The target was an HMA domain protein from Candidatus Pelagibacteraceae.

Target sequence: MNKILKLFLTVLTFFMIQTSLKAEQALIGVVNGMVCMECQKKVEAALTEKAGTKATVDVSWPENVAVVSFEGTTNLTEADFKNVVEGVGFTTGKIVKVDEQVRTAADGVVTLKKF

Starting binder sequence: SLEEKYQQNQKNMQDYQEYIQKFEKKVEKLLKKVFKAFRELLSASAAEFQERAQELQELAQEQLFNMDKLEYREEMYERMQEKQRRLQEQLERQ

The two are predicted to dock like this:
């Protein structure tokens, strides 16, 4: 079922609309000290507040990763990411800013390994 | 203590399961929007076709992201279940 549905949706994205490639950026960082869902929600809220309503935030406490994805370029820096996370009581590890679409924590984990 | 770790992980599993369940409802609602958009495209006039096709593509892409996210979250829950089994075995050895 889900594999067939994914195939159907993928076909829809490839064949029905010419691809619109937009300049997108993401900030991805390791966030240490999150041990529960409440911790994840605090980090999500703080990053969302800083990034604004046109950004997508995905945080995973089991993987110690947070992703902020923008529908274009952003003026936010790795230092801004670090300051926001530390402002709510957690620490950061590696933080990268990339010129690609990274919208999920799962993709963030993979992307961090490249750097 | 070992017992405290066991109880904390049990609570984390319950909270994460609720998180997944709420997300599953969001995924299901979005899927309905995808099918609605698909039916609207099939009924579109030539003048409407481009707009309906763009709407469908955007919803389909969002649904693909959400399905991948759901799979990832289910994997995290499985890891919590394995951690709980290991903690239980350690408690039984005390």
């Amino acid at each position: 079922m889900n594999k067939i549905l994914k195939l159907f949706l993928t076909v829809l994205t490839f064949f029905m609309i010419q691809t619109s490639l937009k300049a997108e950026q993401a900030l991805i960082g390791v966030v240490n000290g999150m041990v529960c869902m409440e911790c994840q929600k605090k980090v999500e809220a703080a990053l969302t507040e800083k990034a604004g309503t046109k950004a997508t935030v995905d945080v995973s406490w089991p993987e110690n990763v947070a992703v902020v994805s923008f529908e274009g370029t952003t003026n936010l820096t790795e230092a801004d990411f670090k300051n926001v996370v530390e402002g709510v009581g957690f620490t950061t590890g590696k933080i990268v800013k990339v010129d690609e679409q990274v919208r999920t924590a799962a993709d963030g984990v993979v992307t961090l390994k490249k750097f | 203590s070992l017992e405290e770790k066991y109880q904390q992980n049990q609570k984390n599993m319950q909270d994460y399961q609720e998180y997944i369940q709420k997300f599953e409802k969001k995924v299901e609602k979005l899927l309905k929007k995808v099918f609605k958009a698909f039916r609207e495209l099939l009924s579109a006039s030539a003048a409407e076709f481009q707009e309906r096709a763009q709407e469908l593509q955007e919803l389909a892409q969002e649904q693909l992201f959400n399905m991948d996210k759901l799979e990832y979250r289910e994997e995290m829950y499985e890891r919590m279940q394995e951690k709980q089994r290991r903690l239980q075995e350690q408690l039984e050895r005390q």

Every structure and binding outcome here came from prediction, and none from measurement.

## Design 1: Asp15Glu

The binder bearing Asp15Glu was predicted to form a looser complex than the parent sequence, the best so far, which here was the starting binder. Asp15, on the binder's first helix, had only grazed target Met37. Glutamate kept the charge and added a methylene, but the complex could not be modelled reliably, so the cause stayed unclear.

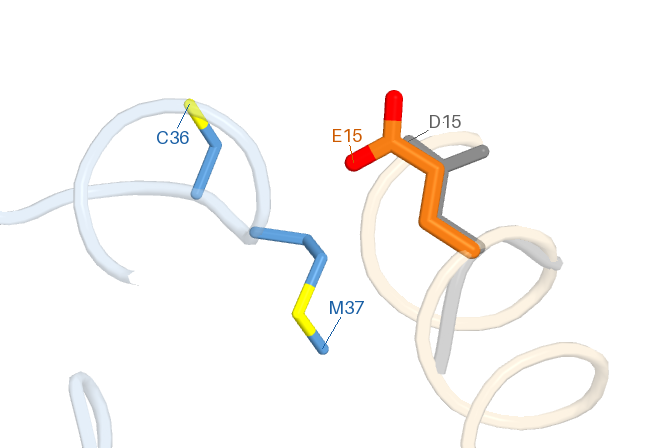
Asp15Glu near target Cys36 and Met37, with the old side chain gray, the new one orange and target residues blue. Each close-up shows one of several predicted models, with close polar atoms joined by dashes; only those that persist from model to model count as bonds in the text.

## Design 2: Asp15His + Leu64Tyr

Asp15His + Leu64Tyr made the binder bind less well in the prediction. Leu64, on the second helix, had rested against target Lys6 and Leu9, while Asp15 brushed target Met37. Both replacements brought in bulkier rings, but with no dependable structure, neither could be singled out.

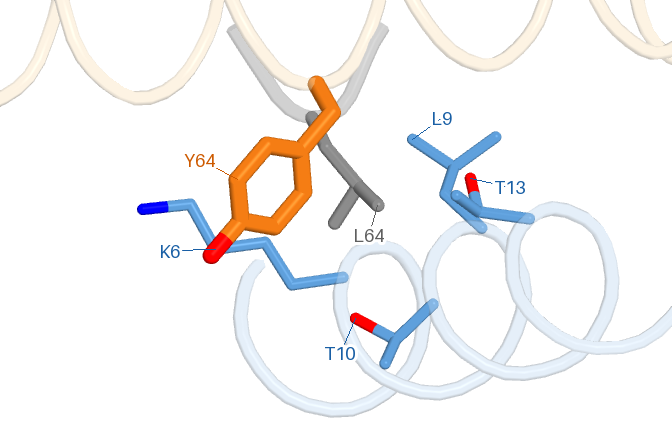
Leu64Tyr with target Lys6, Leu9, Thr10 and Thr13.

## Design 3: Phe65Thr

If I had to sum up Phe65Thr, the prediction was much better. Phe65, on the second helix, had lain against target Gln101 and Arg103. Threonine only skimmed target Thr104, and binder Asn12 gained contact with target Cys36. Perhaps a large, wholly nonpolar ring had been a poor match for this polar loop. This design became the parent sequence.

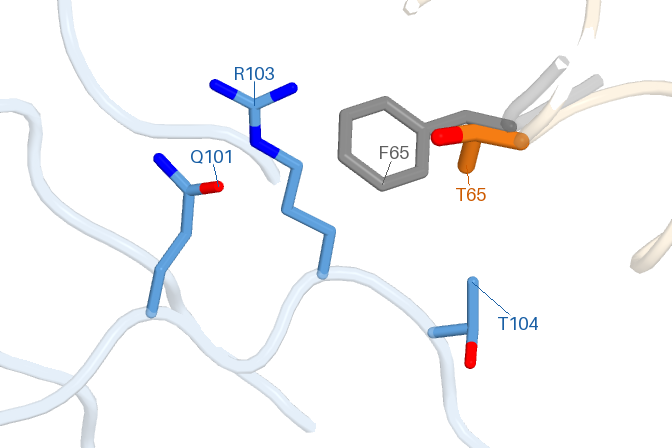
Phe65Thr with target Gln101, Arg103 and Thr104.

## Design 4: Tyr16Lys + Gln63Asn

After Tyr16Lys + Gln63Asn, predicted binding deteriorated sharply. Tyr16, on the first helix, had covered target Met37 and Trp61, and Gln63, on the second, had touched target Leu9. No trustworthy arrangement emerged. A charged lysine would plausibly suit that hydrophobic patch less than a ring, though shortening residue 63 could also have mattered.

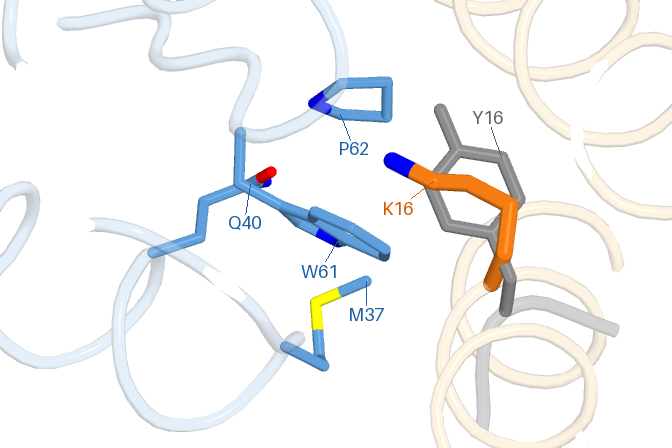
Tyr16Lys laid onto the earlier design's pose, with target Met37, Gln40, Trp61 and Pro62.

## Design 5: Arg73His

With Arg73His, the modelled complex was far looser than with the parent sequence. Arg73, on the second helix, had formed a salt bridge with Asp58 on a target strand. Histidine, shorter and mostly uncharged, managed only a hydrogen bond.

Other contacts shifted too: binder Asn12 lost target Val35 and Cys36, and binder Tyr19 moved its hydrogen bond from target Gln40 to Glu44. The salt bridge may have helped hold both helices in register.

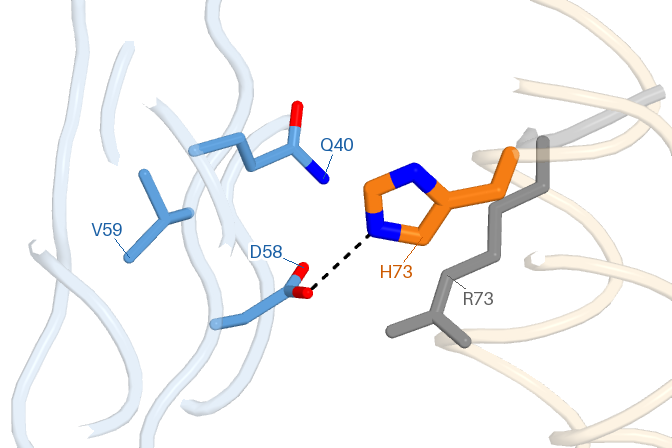
Arg73His with target Gln40, Asp58 and Val59.

## Design 6: Tyr16Lys + Glu71Gln

Tyr16Lys + Glu71Gln was predicted to make binding much worse. The ring over target Met37 and Trp61 was again removed, now along with the second-helix charge that had paired with target Lys6. The binder could not be placed with any certainty. Lys16 was the common suspect in this design and design 4, but it was never tried alone.

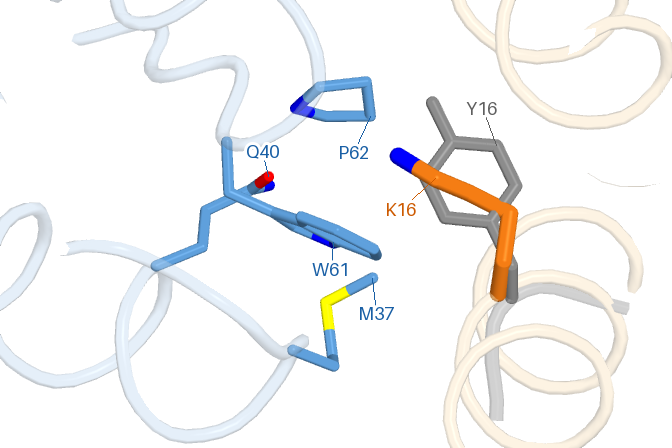
Tyr16Lys superimposed on the earlier design's pose, beside target Met37, Gln40, Trp61 and Pro62.

## Design 7: Glu4Arg + Thr65Tyr

For Glu4Arg + Thr65Tyr, the computed verdict was much better. Residue 4, early in the first helix, had no lasting contact with the target in either form. Where Thr65 had skimmed target Thr104, tyrosine lay against target Arg103 and hydrogen-bonded to Gln101. Binder Glu62 also gained a salt bridge with that arginine, although binder Tyr16 lost target Trp61.

Tyrosine's hydroxyl may have supplied the polar partner that the original phenylalanine lacked, but a contribution from Arg4 could not be excluded. Both mutations entered the parent sequence.

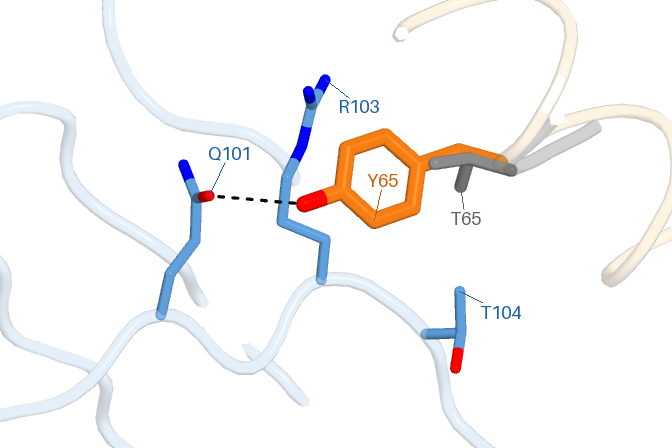
Thr65Tyr with target Gln101, Arg103 and Thr104.

## Design 8: Tyr72Glu

Following Tyr72Glu, modelled binding fell steeply. Tyr72, on the second helix, had sat against target Ser60, Glu63 and Ala106, hydrogen-bonding to the serine and the glutamate. Glu72 found a hydrogen bond to target Thr104, but its charge came close to target Asp58 and Asp107. Repulsion and the missing ring probably outweighed that bond. Binder Asn12 also lost target Val35 and Cys36.

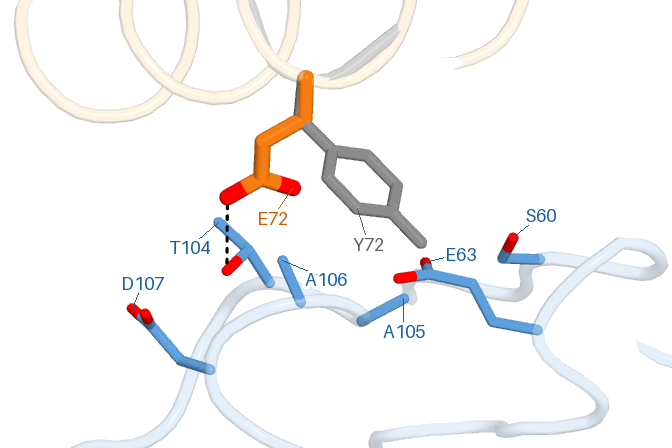
Tyr72Glu with target Ser60, Glu63, Thr104, Ala105, Ala106 and Asp107.

## Design 9: Ala60Phe + Tyr65Gln

The binder carrying Ala60Phe + Tyr65Gln was expected to form a far looser complex. Ala60, on the second helix, had fitted against target Leu12, whereas phenylalanine merely brushed target Leu9 and Thr13. Binder Leu31 and Phe38 lost their contacts with that same target helix, suggesting that the ring wedged it away.

Gln65 still touched target Arg103, but the hydrogen bond to Gln101 disappeared, as did binder Glu62's salt bridge. Either mutation could have been responsible.

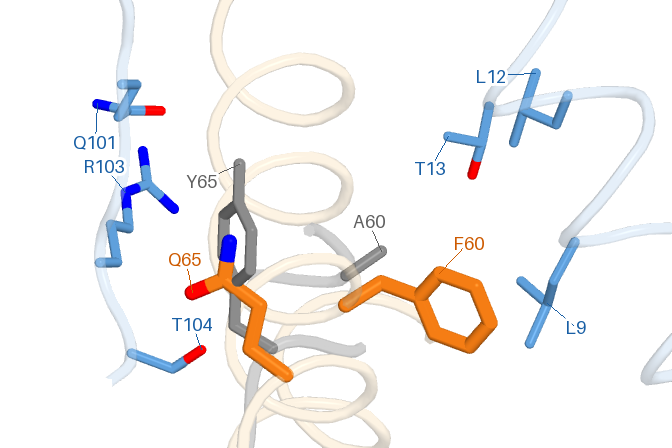
Tyr65Gln and Ala60Phe with target Leu9, Leu12, Thr13, Gln101, Arg103 and Thr104.

## Design 10: Tyr16Trp

Tyr16Trp left the binder binding much less well in the model. Tyr16 had touched target Met37 and Pro62, and tryptophan kept both while adding Trp61. Elsewhere, binder Lys22 came near the like-charged target Lys41, and binder Tyr72 lost its hydrogen bond to target Glu63. The larger ring may have nudged the binder out of position, though the local contacts did not explain the drop.

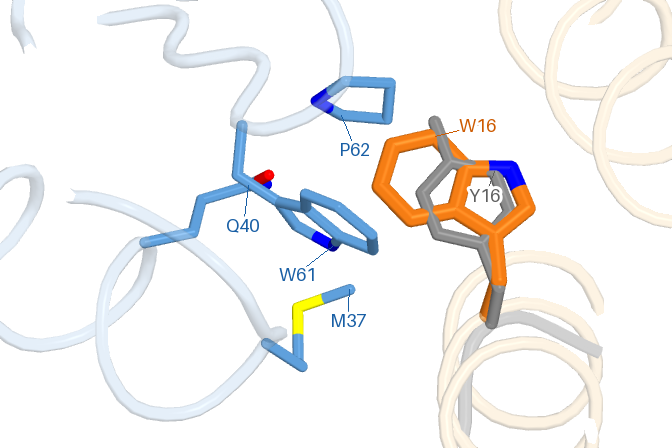
Tyr16Trp with target Met37, Gln40, Trp61 and Pro62.

## Design 11: Tyr72Phe

In a word, Tyr72Phe was predicted to be better. Removing the hydroxyl gave up the hydrogen bonds to target Ser60 and Glu63, and the ring settled against target Glu63, Ala105 and Ala106. On the binder's first helix, Asp15 gained contact with target Met37, and Tyr16 recovered target Trp61.

Taken with the glutamate result, this suggested that the site valued a nonpolar ring beside its alanines more than hydrogen bonds. Phe72 was carried into the parent sequence.

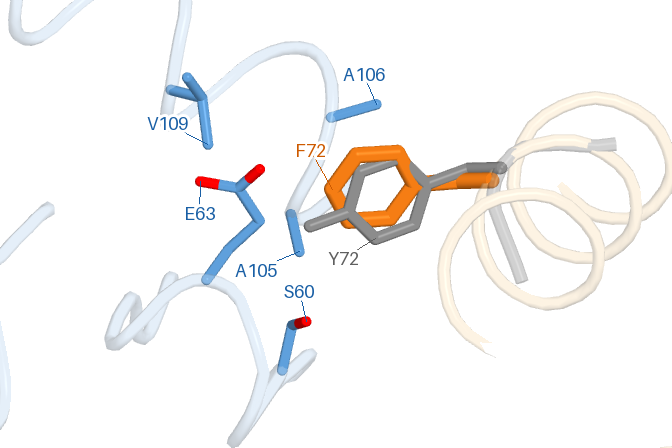
Tyr72Phe with target Ser60, Glu63, Ala105, Ala106 and Val109.

## Design 12: Gln57Phe + Glu62Arg

With Gln57Phe + Glu62Arg, both on the second helix, predicted binding declined. Gln57 had touched target Met16, and phenylalanine extended that contact to Thr13 and Ile17. Reversing the charge at 62 removed the salt bridge with target Arg103, and the new arginine found no stable partner. That loss seemed the likelier cause, although the mutations were not separated.

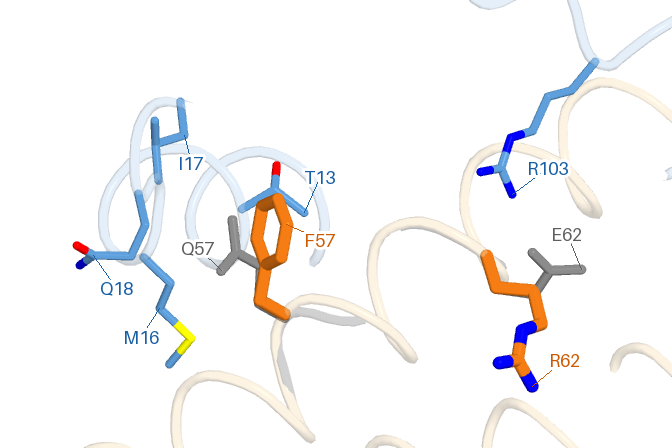
Gln57Phe and Glu62Arg with target Thr13, Met16, Ile17, Gln18 and Arg103.

## Design 13: Lys69Arg

The complex bearing Lys69Arg was computed to be much looser than with the parent sequence. Lys69, on the second helix, had lain against target Asp58 and Thr104. Arginine kept those contacts, adding a salt bridge to Asp58 and a hydrogen bond to the backbone of target Arg103. It also brought its positive charge close to that arginine's, which may have cost more than the new bonds returned.

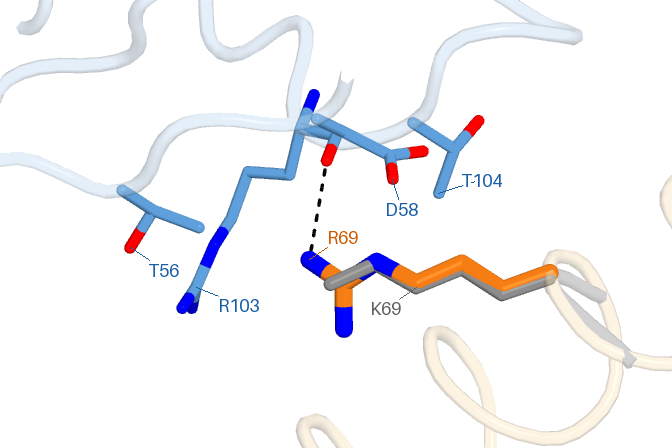
Lys69Arg with target Thr56, Asp58, Arg103 and Thr104.

## Design 14: Leu56Tyr

Leu56Tyr made predicted binding far worse. Leu56, on the second helix, had nestled against target Leu12 and Met16. Tyrosine reached the same residues, but binder Ala60, one turn along, lost target Leu12. The larger, more polar side chain may have propped the helices apart where leucine let them meet.

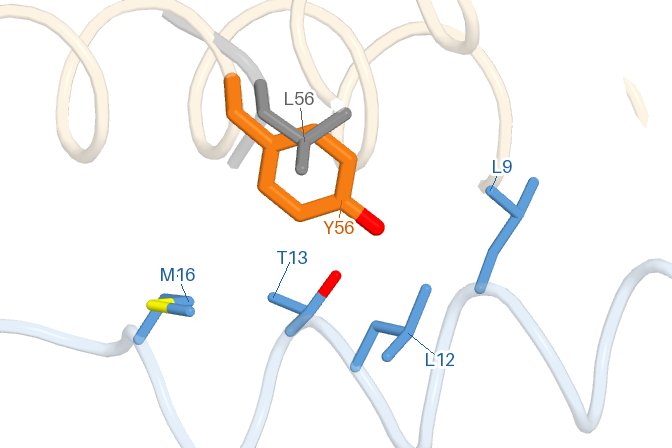
Leu56Tyr with target Leu9, Leu12, Thr13 and Met16.

## Design 15: Leu64Asn

Summed up in a word, Leu64Asn was neutral in the prediction. Leucine had leaned on target Lys6 and Leu9, while asparagine touched Thr13 instead. Binder Asp68 and Glu71 lost their salt bridges with target Lys6, binder Met67 lost target Leu5, and binder Gln57 gained target Gln18. The contacts did not explain why this cost so little, though this end of the target may have been adaptable. The parent sequence kept leucine.

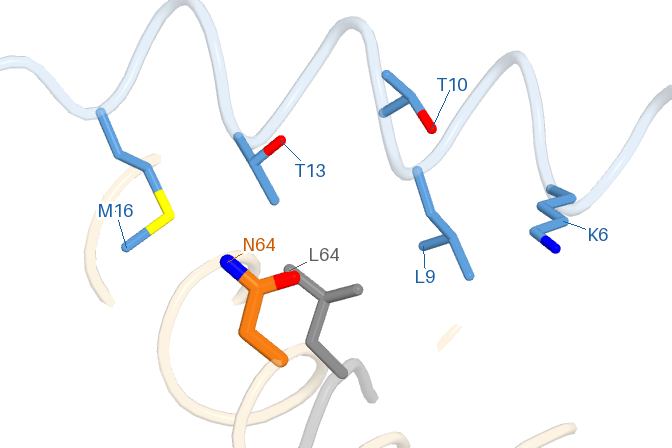
Leu64Asn with target Lys6, Leu9, Thr10, Thr13 and Met16.

## Design 16: Glu62Ser

After Glu62Ser, computed binding deteriorated greatly. Serine, short and uncharged, made no persistent contact where glutamate had paired with target Arg103. Binder Gln57 gained a hydrogen bond to the backbone of target Thr13, and binder Asp15 lost target Met37. This single mutation strengthened the inference from design 12 that the salt bridge mattered.

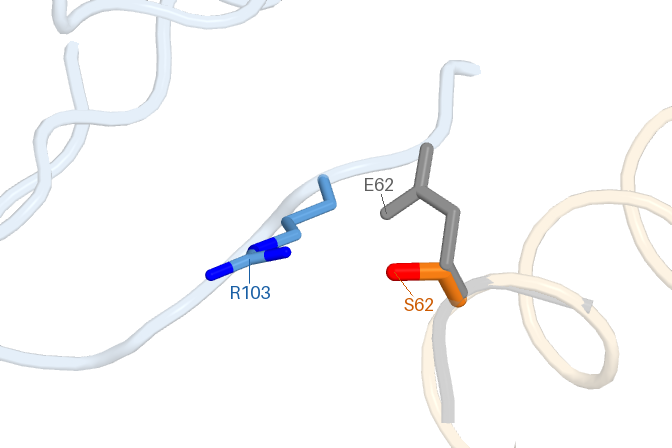
Glu62Ser with target Arg103.

## Design 17: Met67Leu

The binder bearing Met67Leu was predicted to hold the target about as tightly as the parent sequence. Met67, on the second helix, had touched target Asn2, Leu5 and Lys6, and leucine kept all but Asn2. Binder Gln57 gained a hydrogen bond to the backbone of target Thr13, and binder Ala60 reached target Leu9. Either hydrophobic side chain apparently served, and methionine stayed.

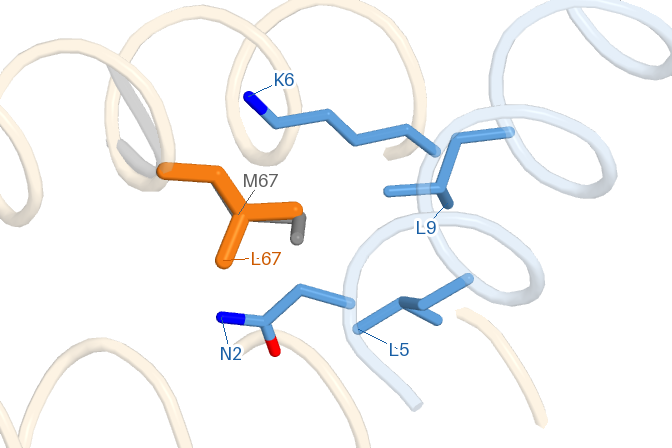
Met67Leu with target Asn2, Leu5, Lys6 and Leu9.

## Design 18: Lys69Val

Lys69Val was predicted to make the binder bind much worse. Valine lacked the reach and charge of the lysine beside target Asp58 and Thr104, and no reliable complex emerged. Since arginine had also fared poorly, the site may have needed lysine's particular combination of a slender chain and a compact charge.

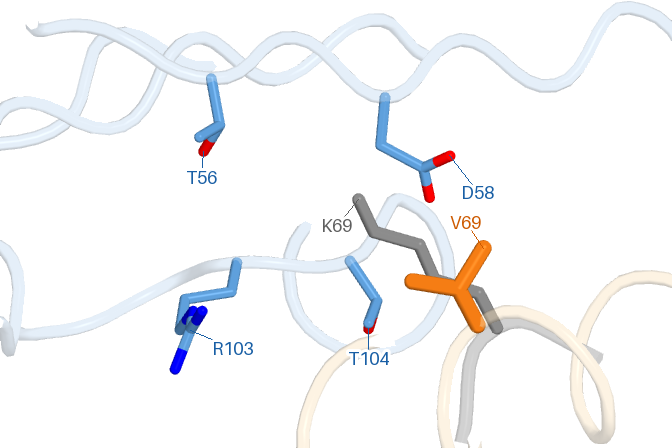
Lys69Val with target Thr56, Asp58, Arg103 and Thr104.

## Design 19: Tyr19Leu

My summary of the prediction for Tyr19Leu would be much worse. Tyr19, on the first helix, had rested on target Met37 and hydrogen-bonded to Gln40. Leucine offered neither the ring nor the hydroxyl, and with the binder's placement uncertain, I could not tell which loss mattered more.

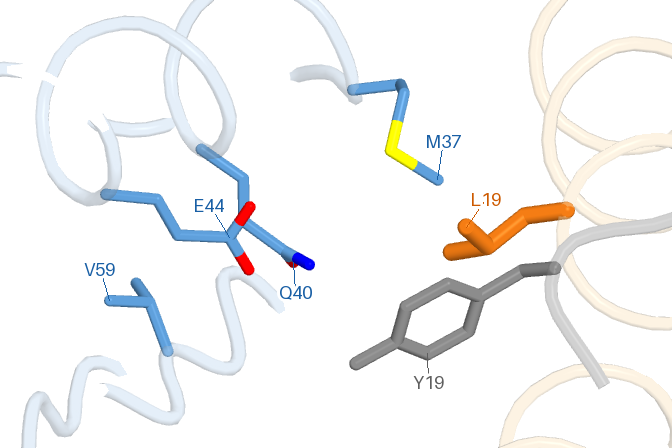
Tyr19Leu with target Met37, Gln40, Glu44 and Val59.

## What this target wanted

The best overall was design 11, which differed from the start by Glu4Arg + Phe65Tyr + Tyr72Phe. It was predicted to bind far better than the starting binder, with a confidently modelled interface.

Final binder sequence: SLERKYQQNQKNMQDYQEYIQKFEKKVEKLLKKVFKAFRELLSASAAEFQERAQELQELAQEQLYNMDKLEFREEMYERMQEKQRRLQEQLERQ

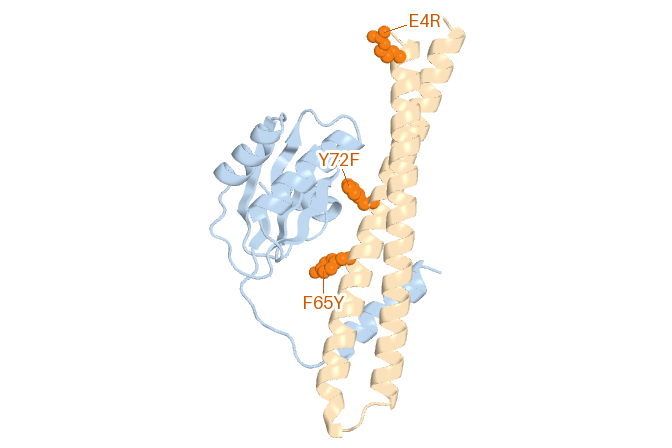
The whole final complex, with the target pale blue, the binder pale orange and side chains that differ from the start as orange spheres.

On the binder's first helix, the predictions favored tyrosines at 16 and 19, over the target patch of Met37, Trp61 and Pro62 and its polar neighbor Gln40. Binder Asn12, never varied, hydrogen-bonded to the backbone of target Val35.

On the second helix, they favored Glu62 and Tyr65 facing target Arg103 and Gln101, Lys69 and Arg73 at target Asp58, and a nonpolar ring at 72 against target Ala105 and Ala106. Along the target's N-terminal helix, they favored leucine at 56 and, less certainly, a small residue at 60, while tolerating asparagine at 64 and leucine at 67.

The predictions argued against negative charge at 72, against removing the charges at 62, 69 or 73, against arginine at 69, and against larger side chains at 15, 16 or 56. Extra contacts alone were no guide: the models favored side chains whose size and charge suited their neighbors.